Walking a nanobody across a half-charged, half-greasy patch, one mutant at a time

The chemical problem here is a patch with a split personality. Part of it is greasy and wants to be covered by side chains of the right size. Right beside that sit acidic residues, histidines and stretches of exposed backbone, all of which want polar or charged partners. A binder has to serve both within a few loops, and a side chain that suits one half can be a poor guest in the other.

The target is the 25 kDa subunit of pre-mRNA cleavage factor Im from Viridiplantae (the chain shown may be a single domain of it), part of the machinery that processes the 3' ends of messenger RNAs. The binder is a nanobody. Every structure and every outcome below was computed by a structure prediction model; nobody measured binding in the lab. Residues are numbered sequentially along each chain, not by an antibody scheme.

Target sequence: MVPPPVIQTYPLSSYSFKEKETKIGKDSSVEDRLARMKLNYMQEGMRISVEGILLIQEHNFPHVLLFEIEDTFYKLPGGKLKPGEPEIEGLRRKLSSKLAATSPSLHPDWQIGECVGMWWQPSFEDVMYPYCPTHITKPKECKKLFVVHMPERGNFAVPKNVNLLAVPLFELHSNRQKYGTIASAIPLQLSRFKFNYNNPQNILP
Starting nanobody: QVQLQESGGGLVQPGGSLRLSCAASGTSQRPSYLGWYRQAPGKERELVASIYSSGITYYAESVEGRFTISRDNVKNTLYLQMNSLKPEDTAMYYCRDEFRHSWGQGTQVTVSS

Structure prediction before any mutation:
């Protein structure tokens, strides 16, 4: 029996989050998003998305960083890969795009860990499944979730059009109605990990 | 840059109640995690209670059962209802945006006869 993999977590006070300018969204509805997806599929084939599970701690409980969009949608930081782009490099790029300060010299050296979840969209419907049966030969999207090992300290910037939340894992568990299928499954996908709850000396209140 | 302004402090007798408010401004983003801290003369600043935008709360043992933290996400305001006040609750009370490390200026609570 091998020891469980370990996730190091640091207090929220180890990080700061400023605002940054945001890009204007292209799609205002599910219908608009799906229409764009069909066009992109015709040009590039299956969309491959990568997302990061960024974990912090407060009160010795692990919390996931999630974006809240328009008070109704919750998403992990991440996004679409460019054609041919390696998964890890694409995730590092998207994490910097979503969370790094504007100056490139301040971009974190993101440490991408294990892939802990894969989700498939079998048709152009806005529904994701944790499997792709063999009879589905033309899935439209594959989304992969990776643990991201947070630095001990960090300065980040959040686009003005979204809220960033620290959501405790117990709030996600069995809460599909609020957080959706993907986010609410994160606690189970992380159940084999051990969490270390660090309190570095240099953290100011 | 977020700006925080506390209000509602004052002088109150033991066993009395006060309600503190903290108005947040200067940002379009809703603070994810907010807290009330206090600092008595000659002591270190300590956490009293905290609340996520989801409504999940945490309380220090010294105030659990007597204090209630809440927030109004529409008004962007944080509250602390303090009941059954004791002289040891005398302190300057501060609100804090935990994500941005922003502090208010504080409001004094004094509990004495």
């Amino acid at each position: 029996m091998v020891p469980p993999p370990v996730i190091q977590t640091y207090p929220l006070s180890s990080y700061s989050f400023k605002e940054k300018e945001t890009k204007i969204g292209k799609d205002s509805s599910v219908e608009d998003r799906l229409a764009r997806m069909k066009l992109n599929y015709m040009q590039e084939g299956m969309r491959i998305s990568v997302e990061g599970i960024l974990l912090i701690q407060e009160h010795n409980f692990p919390h996931v960083l999630l974006f809240e969009i328009e008070d109704t949608f919750y998403k992990l930081p991440g996004g679409k890969l460019k054609p041919g782009e390696p998964e890890i490099e694409g995730l590092r790029r998207k994490l910097s795009s979503k969370l790094a300060a504007t100056s490139p010299s301040l971009h974190p050296d993101w440490q991408i860990g294990e892939c802990v979840g894969m989700w498939w969209q079998p048709s152009f419907e806005d529904v994701m499944y944790p499997y792709c049966p063999t009879h589905i030969t033309k899935p439209k999207e594959c989304k992969k979730l990776f643990v991201v090992h947070m630095p001990e300290r960090g300065n980040f910037a959040v686009p003005k059009n979204v809220n960033l939340l620290a959501v405790p894992l117990f709030e996600l568990h069995s809460n599909r109605q609020k957080y959706g299928t993907i986010a609410s499954a994160i606690p189970l996908q992380l159940s084999r990990f051990k969490f270390n709850y660090n309190n570095p000396q240099n953290i100011l209140p | 840059q977020v700006q925080l302004q506390e209000s509602g402090g004052g002088l109150v007798q033991p066993g009395g109640s006060l309600r503190l408010s903290c108005a947040a401004s200067g940002t379009s983003q809703r603070p994810s995690y907010l807290g009330w801290y206090r600092q008595a003369p000659g002591k270190e600043r300590e956490l009293v209670a905290s609340i996520y935008s989801s409504g999940i709360t945490y309380y220090a043992e010294s105030v659990e059962g007597r204090f209630t933290i809440s927030r109004d996400n529409v008004k962007n305001t944080l509250y602390l209802q303090m009941n059954s006040l004791k002289p040891e609750d005398t302190a300057m009370y501060y609100c804090r945006d935990e994500f941005r490390h922003s502090w208010g200026q504080g409001t004094q609570v004094t509990v004495s006869s």

In the starting model, CDR1 ran along the target's Glu19, Val158 to Asn163 and Leu165, CDR2 covered His59, His63 and the Pro168 to Glu171 stretch, and CDR3 sat on Leu12 to Phe17 and Leu164. Each mutant was built on the current lead, which at first was this starting design.

The first mutant was T27I + R30Y + Y33F, all in CDR1. It underperformed badly in silico, and the lead stayed put. In the lead, Thr27 hydrogen-bonded to Glu19, Arg30 formed a salt bridge with Glu68 and Asp71, and Tyr33 packed against Leu12 and Glu58 while hydrogen-bonding to His59. The mutant gave no trustworthy pose. Losing a positive charge and two hydroxyls beside polar partners probably hurt, but the three swaps can't be separated.

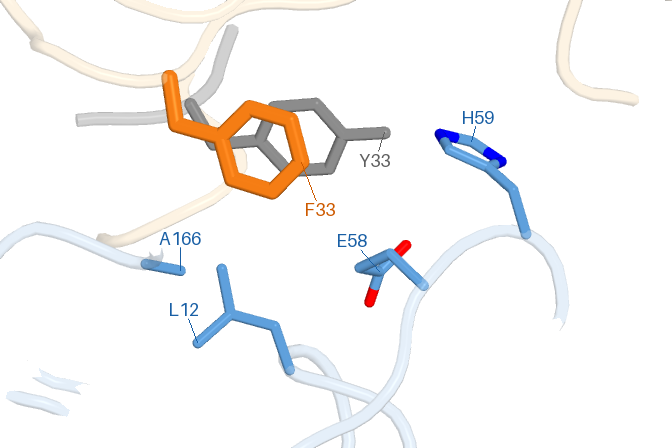
Close-up of Y33F, with the old side chain in gray, the new one in orange and the target's Leu12, Glu58, His59 and Ala166 in blue. Each close-up shows one of several predicted models, with close polar atoms joined by dashes; the text counts only contacts that most of the models share.

Next came R30S + I56Y + F99L, one swap per CDR. Predicted binding was strongly reduced, so the lead was kept. Arg30 again lost its charge, and with it the means to pair with Glu68 and Asp71. Ile56 had packed on Pro168, Phe170 and Glu171, and Phe99 on Leu12, Phe17, Leu164 and Ala166. The lost salt bridge is a plausible cost, though the model placed the mutant too uncertainly to show which swap mattered.

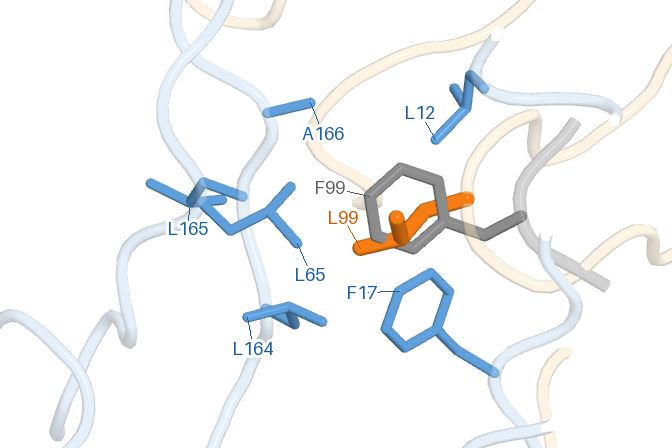
Close-up of F99L near the target's Leu12, Phe17, Leu65, Leu164, Leu165 and Ala166.

Q29I + S32E returned to CDR1. The modelled interface deteriorated sharply, and the lead was unchanged. Gln29's side chain had hydrogen-bonded to the backbone of Val158, Pro159 and Val162, while Ser32 packed on Leu165. Isoleucine can't make those hydrogen bonds, and glutamate brings a charge next to a leucine; either could have contributed.

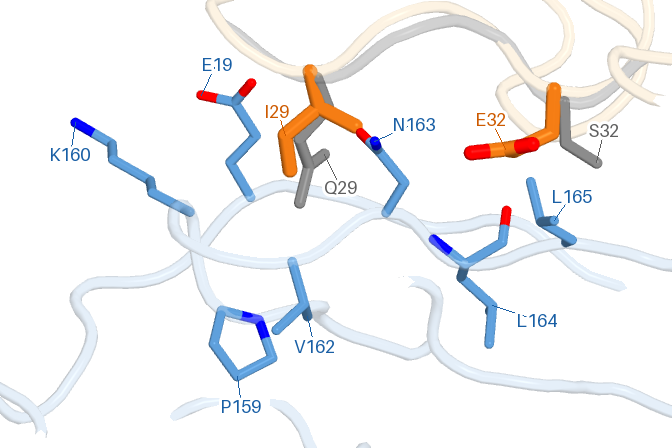
Close-up of Q29I and S32E, laid onto the earlier design's pose, with the target's Glu19, Pro159 to Val162 and Asn163 to Leu165 nearby.

The mutant Q29W + F99W + H101L put two tryptophans and a leucine into CDR1 and CDR3. Its predicted affinity was far lower, and it was dropped. His101 had packed on Ser13, Tyr15 and Ser16 and hydrogen-bonded to the backbone of Tyr15, a link leucine can't make. Tryptophan is also much bulkier than glutamine and bigger than phenylalanine, so crowding is a fair guess, but no reliable pose was left to check it.

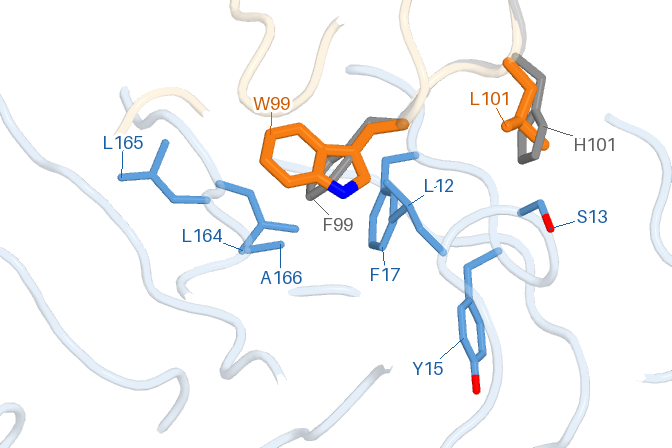
Close-up of F99W and H101L, laid onto the earlier design's pose, with the target's Leu12, Ser13, Tyr15, Phe17 and Leu164 to Ala166.

S32P + S53G changed two small serines, one in CDR1 and one in CDR2. This mutant also underperformed by a wide margin in silico, leaving the lead in place. Ser32 packed on Leu165, and Ser53 only grazed the same residue. Those modest contacts don't explain so large a predicted loss.

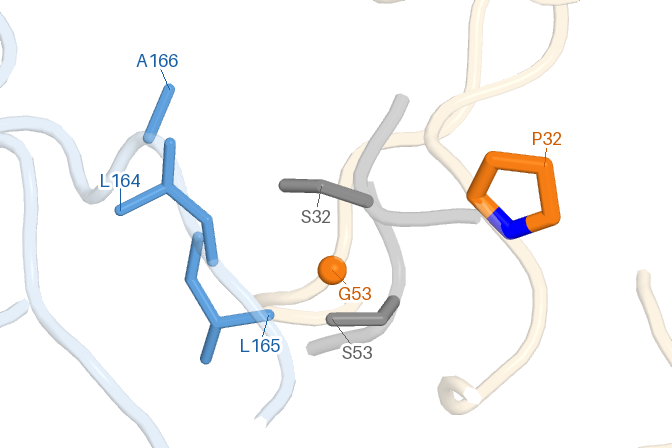
Close-up of S32P and S53G, laid onto the earlier design's pose, beside the target's Leu164, Leu165 and Ala166.

S28R + S50L + Y52D followed. Predicted binding was much reduced, and the lead held. Ser28 had hydrogen-bonded to Glu19 through its own backbone, Ser50 lightly touched His59, and Tyr52 both packed on and hydrogen-bonded to His63, with Ala166 alongside. Aspartate has no aromatic ring to lay against that surface, which may be part of the cost, although the swaps came as a set.

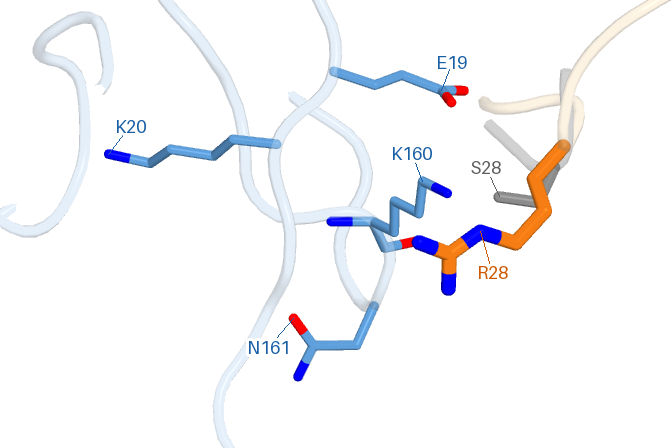
Close-up of S28R, laid onto the earlier design's pose, near the target's Glu19, Lys20, Lys160 and Asn161.

In S53F + Y58R + R100M, CDR2 took two larger changes and CDR3 lost a charge. The modelled interface deteriorated severely, so nothing was carried forward. Arg100 had made a salt bridge with Glu19, Tyr58 had packed on His59, and Ser53 had only brushed Leu165. Methionine is uncharged and can't pair with Glu19, a likely but unproven contributor.

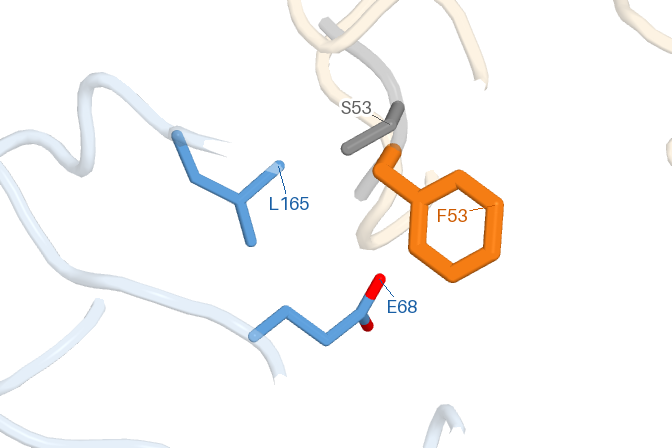
Close-up of S53F near the target's Glu68 and Leu165.

Q29N + Y58N + F99L spread its swaps across all three loops. Predicted affinity was far lower, and the lead survived. Asparagine is polar like glutamine but shorter, so it may not have reached the backbone groups around Val158 to Val162. At position 58 it also gave up the ring that lay on His59. Which swap did the damage is unknown.

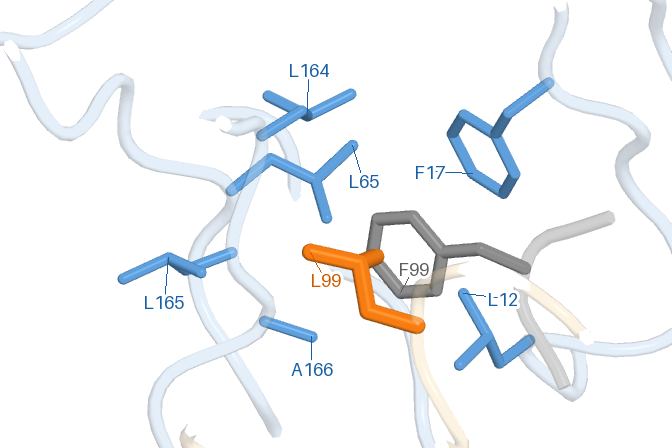
Close-up of F99L with the target's Leu12, Phe17, Leu65, Leu164, Leu165 and Ala166.

F99N was tried alone. It underperformed heavily in silico, and the lead stayed as it was. Here the effect does belong to one swap. Phe99, in CDR3, had filled a greasy pocket of Leu12, Phe17, Leu164 and Ala166, and its backbone paired with that of Phe17. A polar asparagine is presumably a poor fit among those side chains.

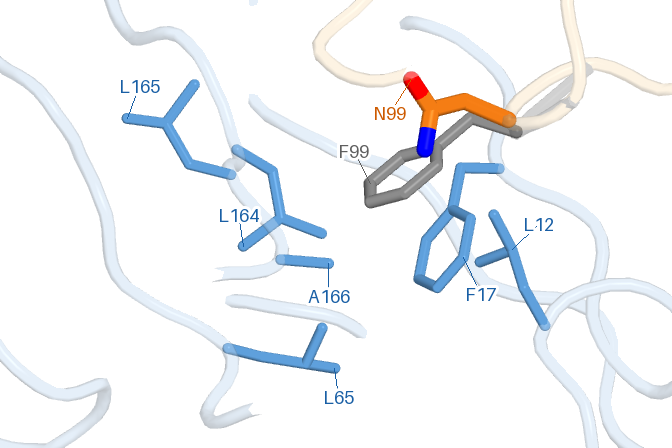
Close-up of F99N, laid onto the earlier design's pose, among the target's Leu12, Phe17, Leu65 and Leu164 to Ala166.

Q29H + Y58N gave another strongly reduced prediction, and the lead was retained. Histidine can hydrogen-bond, but it differs in shape and size from glutamine, which had reached three backbone positions. Asparagine again removed the aromatic face from His59. Either loss could matter, and the pair doesn't tell them apart.

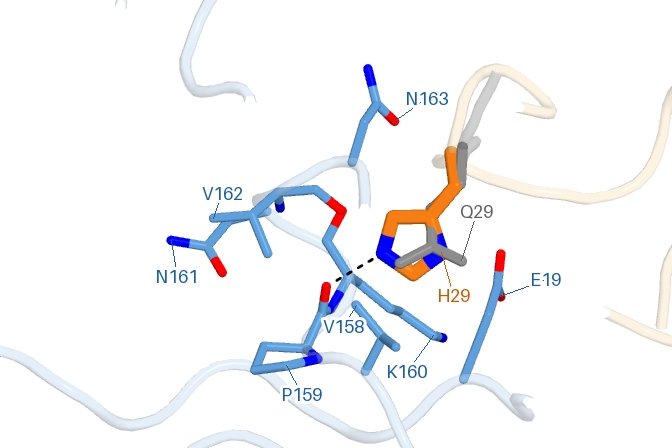
Close-up of Q29H near the target's Glu19 and Val158 to Asn163.

S32N + I56Y was predicted to bind worse than the lead, a plain loss, and was set aside. Ser32 had packed on Leu165, and Ile56 on Pro168, Phe170 and Glu171. Both replacements are larger and polar, so they may have fitted less well against those mostly greasy neighbors, but the prediction offered no dependable contacts to confirm it.

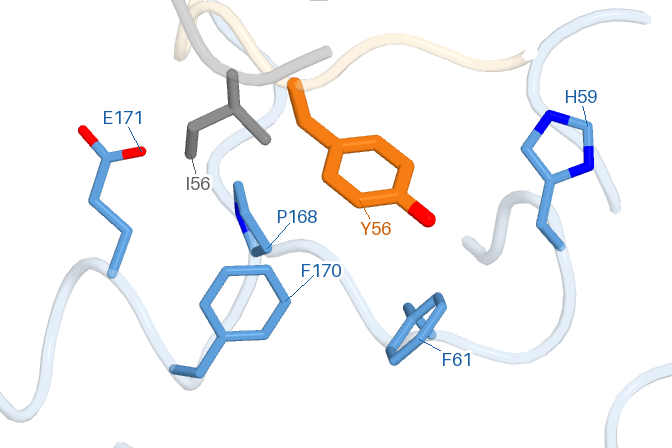
Close-up of I56Y with the target's His59, Phe61, Pro168, Phe170 and Glu171.

S32N + I56Y + H101Q kept that pair of swaps and added one in CDR3. It also underperformed plainly in silico, and the lead didn't move. His101 had packed on Ser13, Tyr15 and Ser16. Glutamine stays polar but lacks the aromatic ring; whether that added any harm can't be read from this mutant.

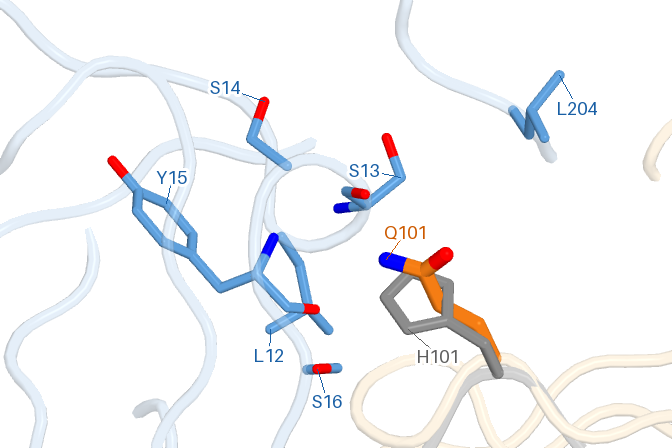
Close-up of H101Q, laid onto the earlier design's pose, near the target's Leu12 to Ser16 and Leu204.

With S28T + S32N + I56R, predicted affinity was again plainly lower, and the lead was kept. Arginine replaced the isoleucine that had packed on Pro168 and Phe170. A charged side chain is probably less at home on that greasy surface, even with Glu171 close by. The two CDR1 swaps share the uncertainty.

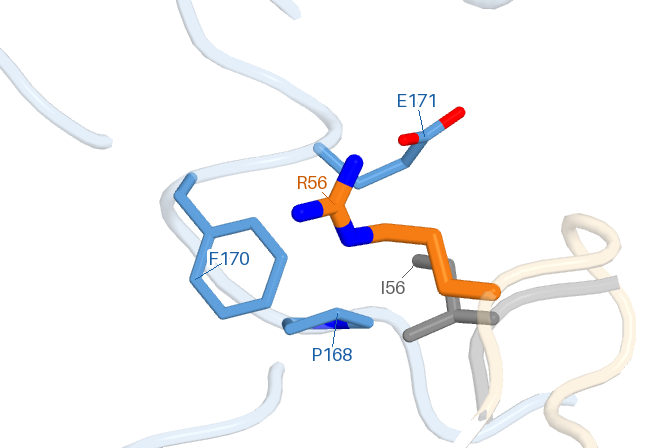
Close-up of I56R with the target's Pro168, Phe170 and Glu171.

H101L was a single swap in CDR3, and its predicted binding was much reduced, so the lead stood. Histidine's packing on Ser13, Tyr15 and Ser16 and its hydrogen bond to the backbone of Tyr15 no longer appeared in any reliable pose. The likely reason is that a purely greasy leucine suits this polar stretch poorly.

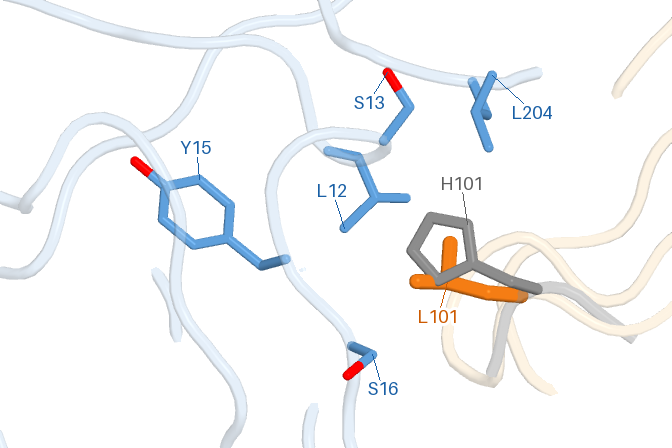
Close-up of H101L, laid onto the earlier design's pose, with the target's Leu12, Ser13, Tyr15, Ser16 and Leu204.

I56L, also a single swap, outperformed the lead in silico and became the current lead. Leu56 kept its packing on Pro168 and Phe170 and gave up Glu171, while the neighboring Tyr52 now packed on Pro168 too. Leucine is as greasy as isoleucine but differently shaped, which may have let the loop settle better there.

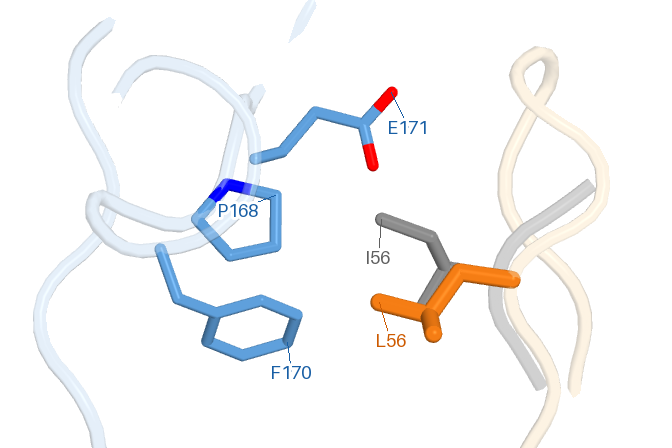
Close-up of I56L against the target's Pro168, Phe170 and Glu171.

S28T + E98P, built on Leu56, improved the modelled interface and was carried forward. Ser28's side chain had hydrogen-bonded to the backbone of Lys160; Thr28 only skimmed Glu19 and Lys160. Pro98 lightly touched Leu12, Ser13 and Tyr15, where Glu98 had touched Leu12 alone. Elsewhere, Ser50 gained a hydrogen bond to His59 and His101 one to the backbone of Ser13, while Phe99 lost Leu165. Removing a charge beside Leu12 may have helped, but the two swaps weren't tested apart.

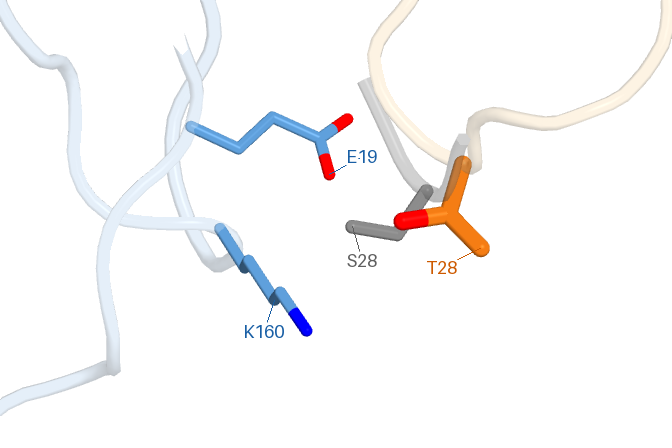
Close-up of S28T near the target's Glu19 and Lys160.

Y33I + F99L + H101N, built on that design, gave higher predicted affinity and became the current lead. Leu99 still packed on Leu12, Phe17 and Leu164 and kept its backbone pairing with Phe17. Ile33 gave up the hydrogen bond to His59 and only skimmed Leu12 and Ala166, Asn101 barely met Ser16, and Gln29 lost its bond to the backbone of Val158. On balance contacts were lost, so they don't explain the gain.

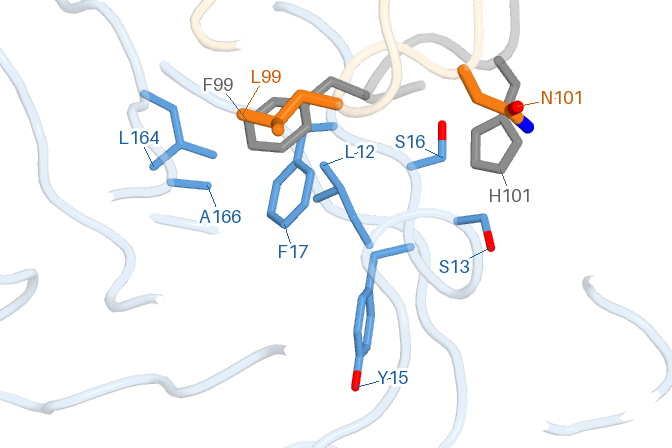
Close-up of F99L and H101N with the target's Leu12, Ser13, Tyr15 to Phe17, Leu164 and Ala166.

T28Q + Y52K + R96Q was tested on the new lead. Predicted binding was strongly reduced, and the lead was kept. Tyr52 had packed on His63 and Pro168 and hydrogen-bonded to His63; lysine has no ring and adds a positive charge, a plausible source of trouble. Thr28 and Arg96 had made only glancing contacts, with Lys160 and Asn163 and with Ser13.

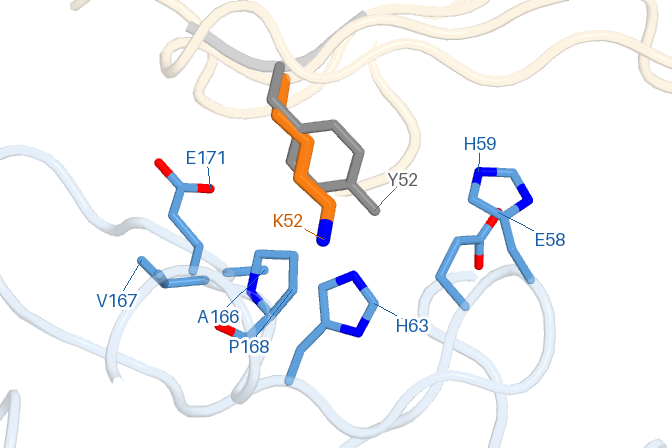
Close-up of Y52K, laid onto the earlier design's pose, with the target's Glu58, His59, His63, Ala166 to Pro168 and Glu171.

The overall best was therefore the Y33I + F99L + H101N mutant, which also carries I56L, S28T and E98P. Its predicted binding was far better than that of the starting design.

Best design: QVQLQESGGGLVQPGGSLRLSCAASGTTQRPSILGWYRQAPGKERELVASIYSSGLTYYAESVEGRFTISRDNVKNTLYLQMNSLKPEDTAMYYCRDPLRNSWGQGTQVTVSS

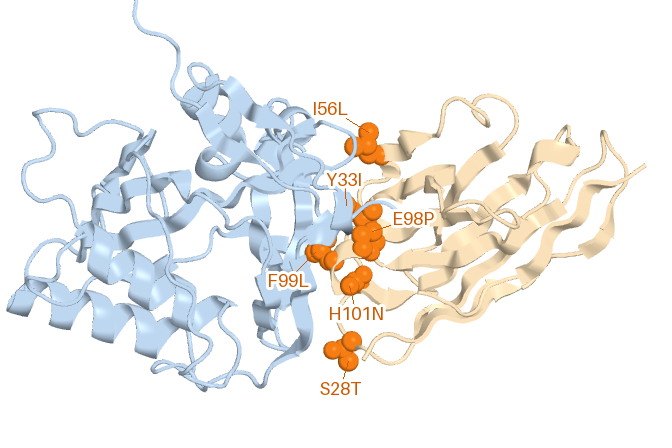
The whole final complex, with the target in pale blue, the binder in pale orange and the side chains that differ from the start as orange spheres.

So what do the predictions favor on this target? At position 99, a greasy side chain for the Leu12, Phe17 and Leu164 pocket: asparagine alone failed there, while leucine appeared in both losing and winning combinations. At 56, leucine against Pro168 and Phe170 is the best-supported choice, since it won alone; tyrosine and arginine lost, though always in company. In CDR1, keep Arg30 for Glu68 and Asp71, Gln29 for the exposed backbone, and small Ser32 beside Leu165. Every mutant that changed one of these lost, but never as a single swap. The same caution applies to keeping the aromatic rings of Tyr52 and Tyr58 near His63 and His59. At 101, avoid leucine; asparagine was tolerated within a winning set. Positions 28, 33 and 98 look more adjustable, with threonine, isoleucine and proline all present in the best design. Arg100 is less clear: its salt bridge with Glu19 in the starting model isn't among the main contacts of the final one.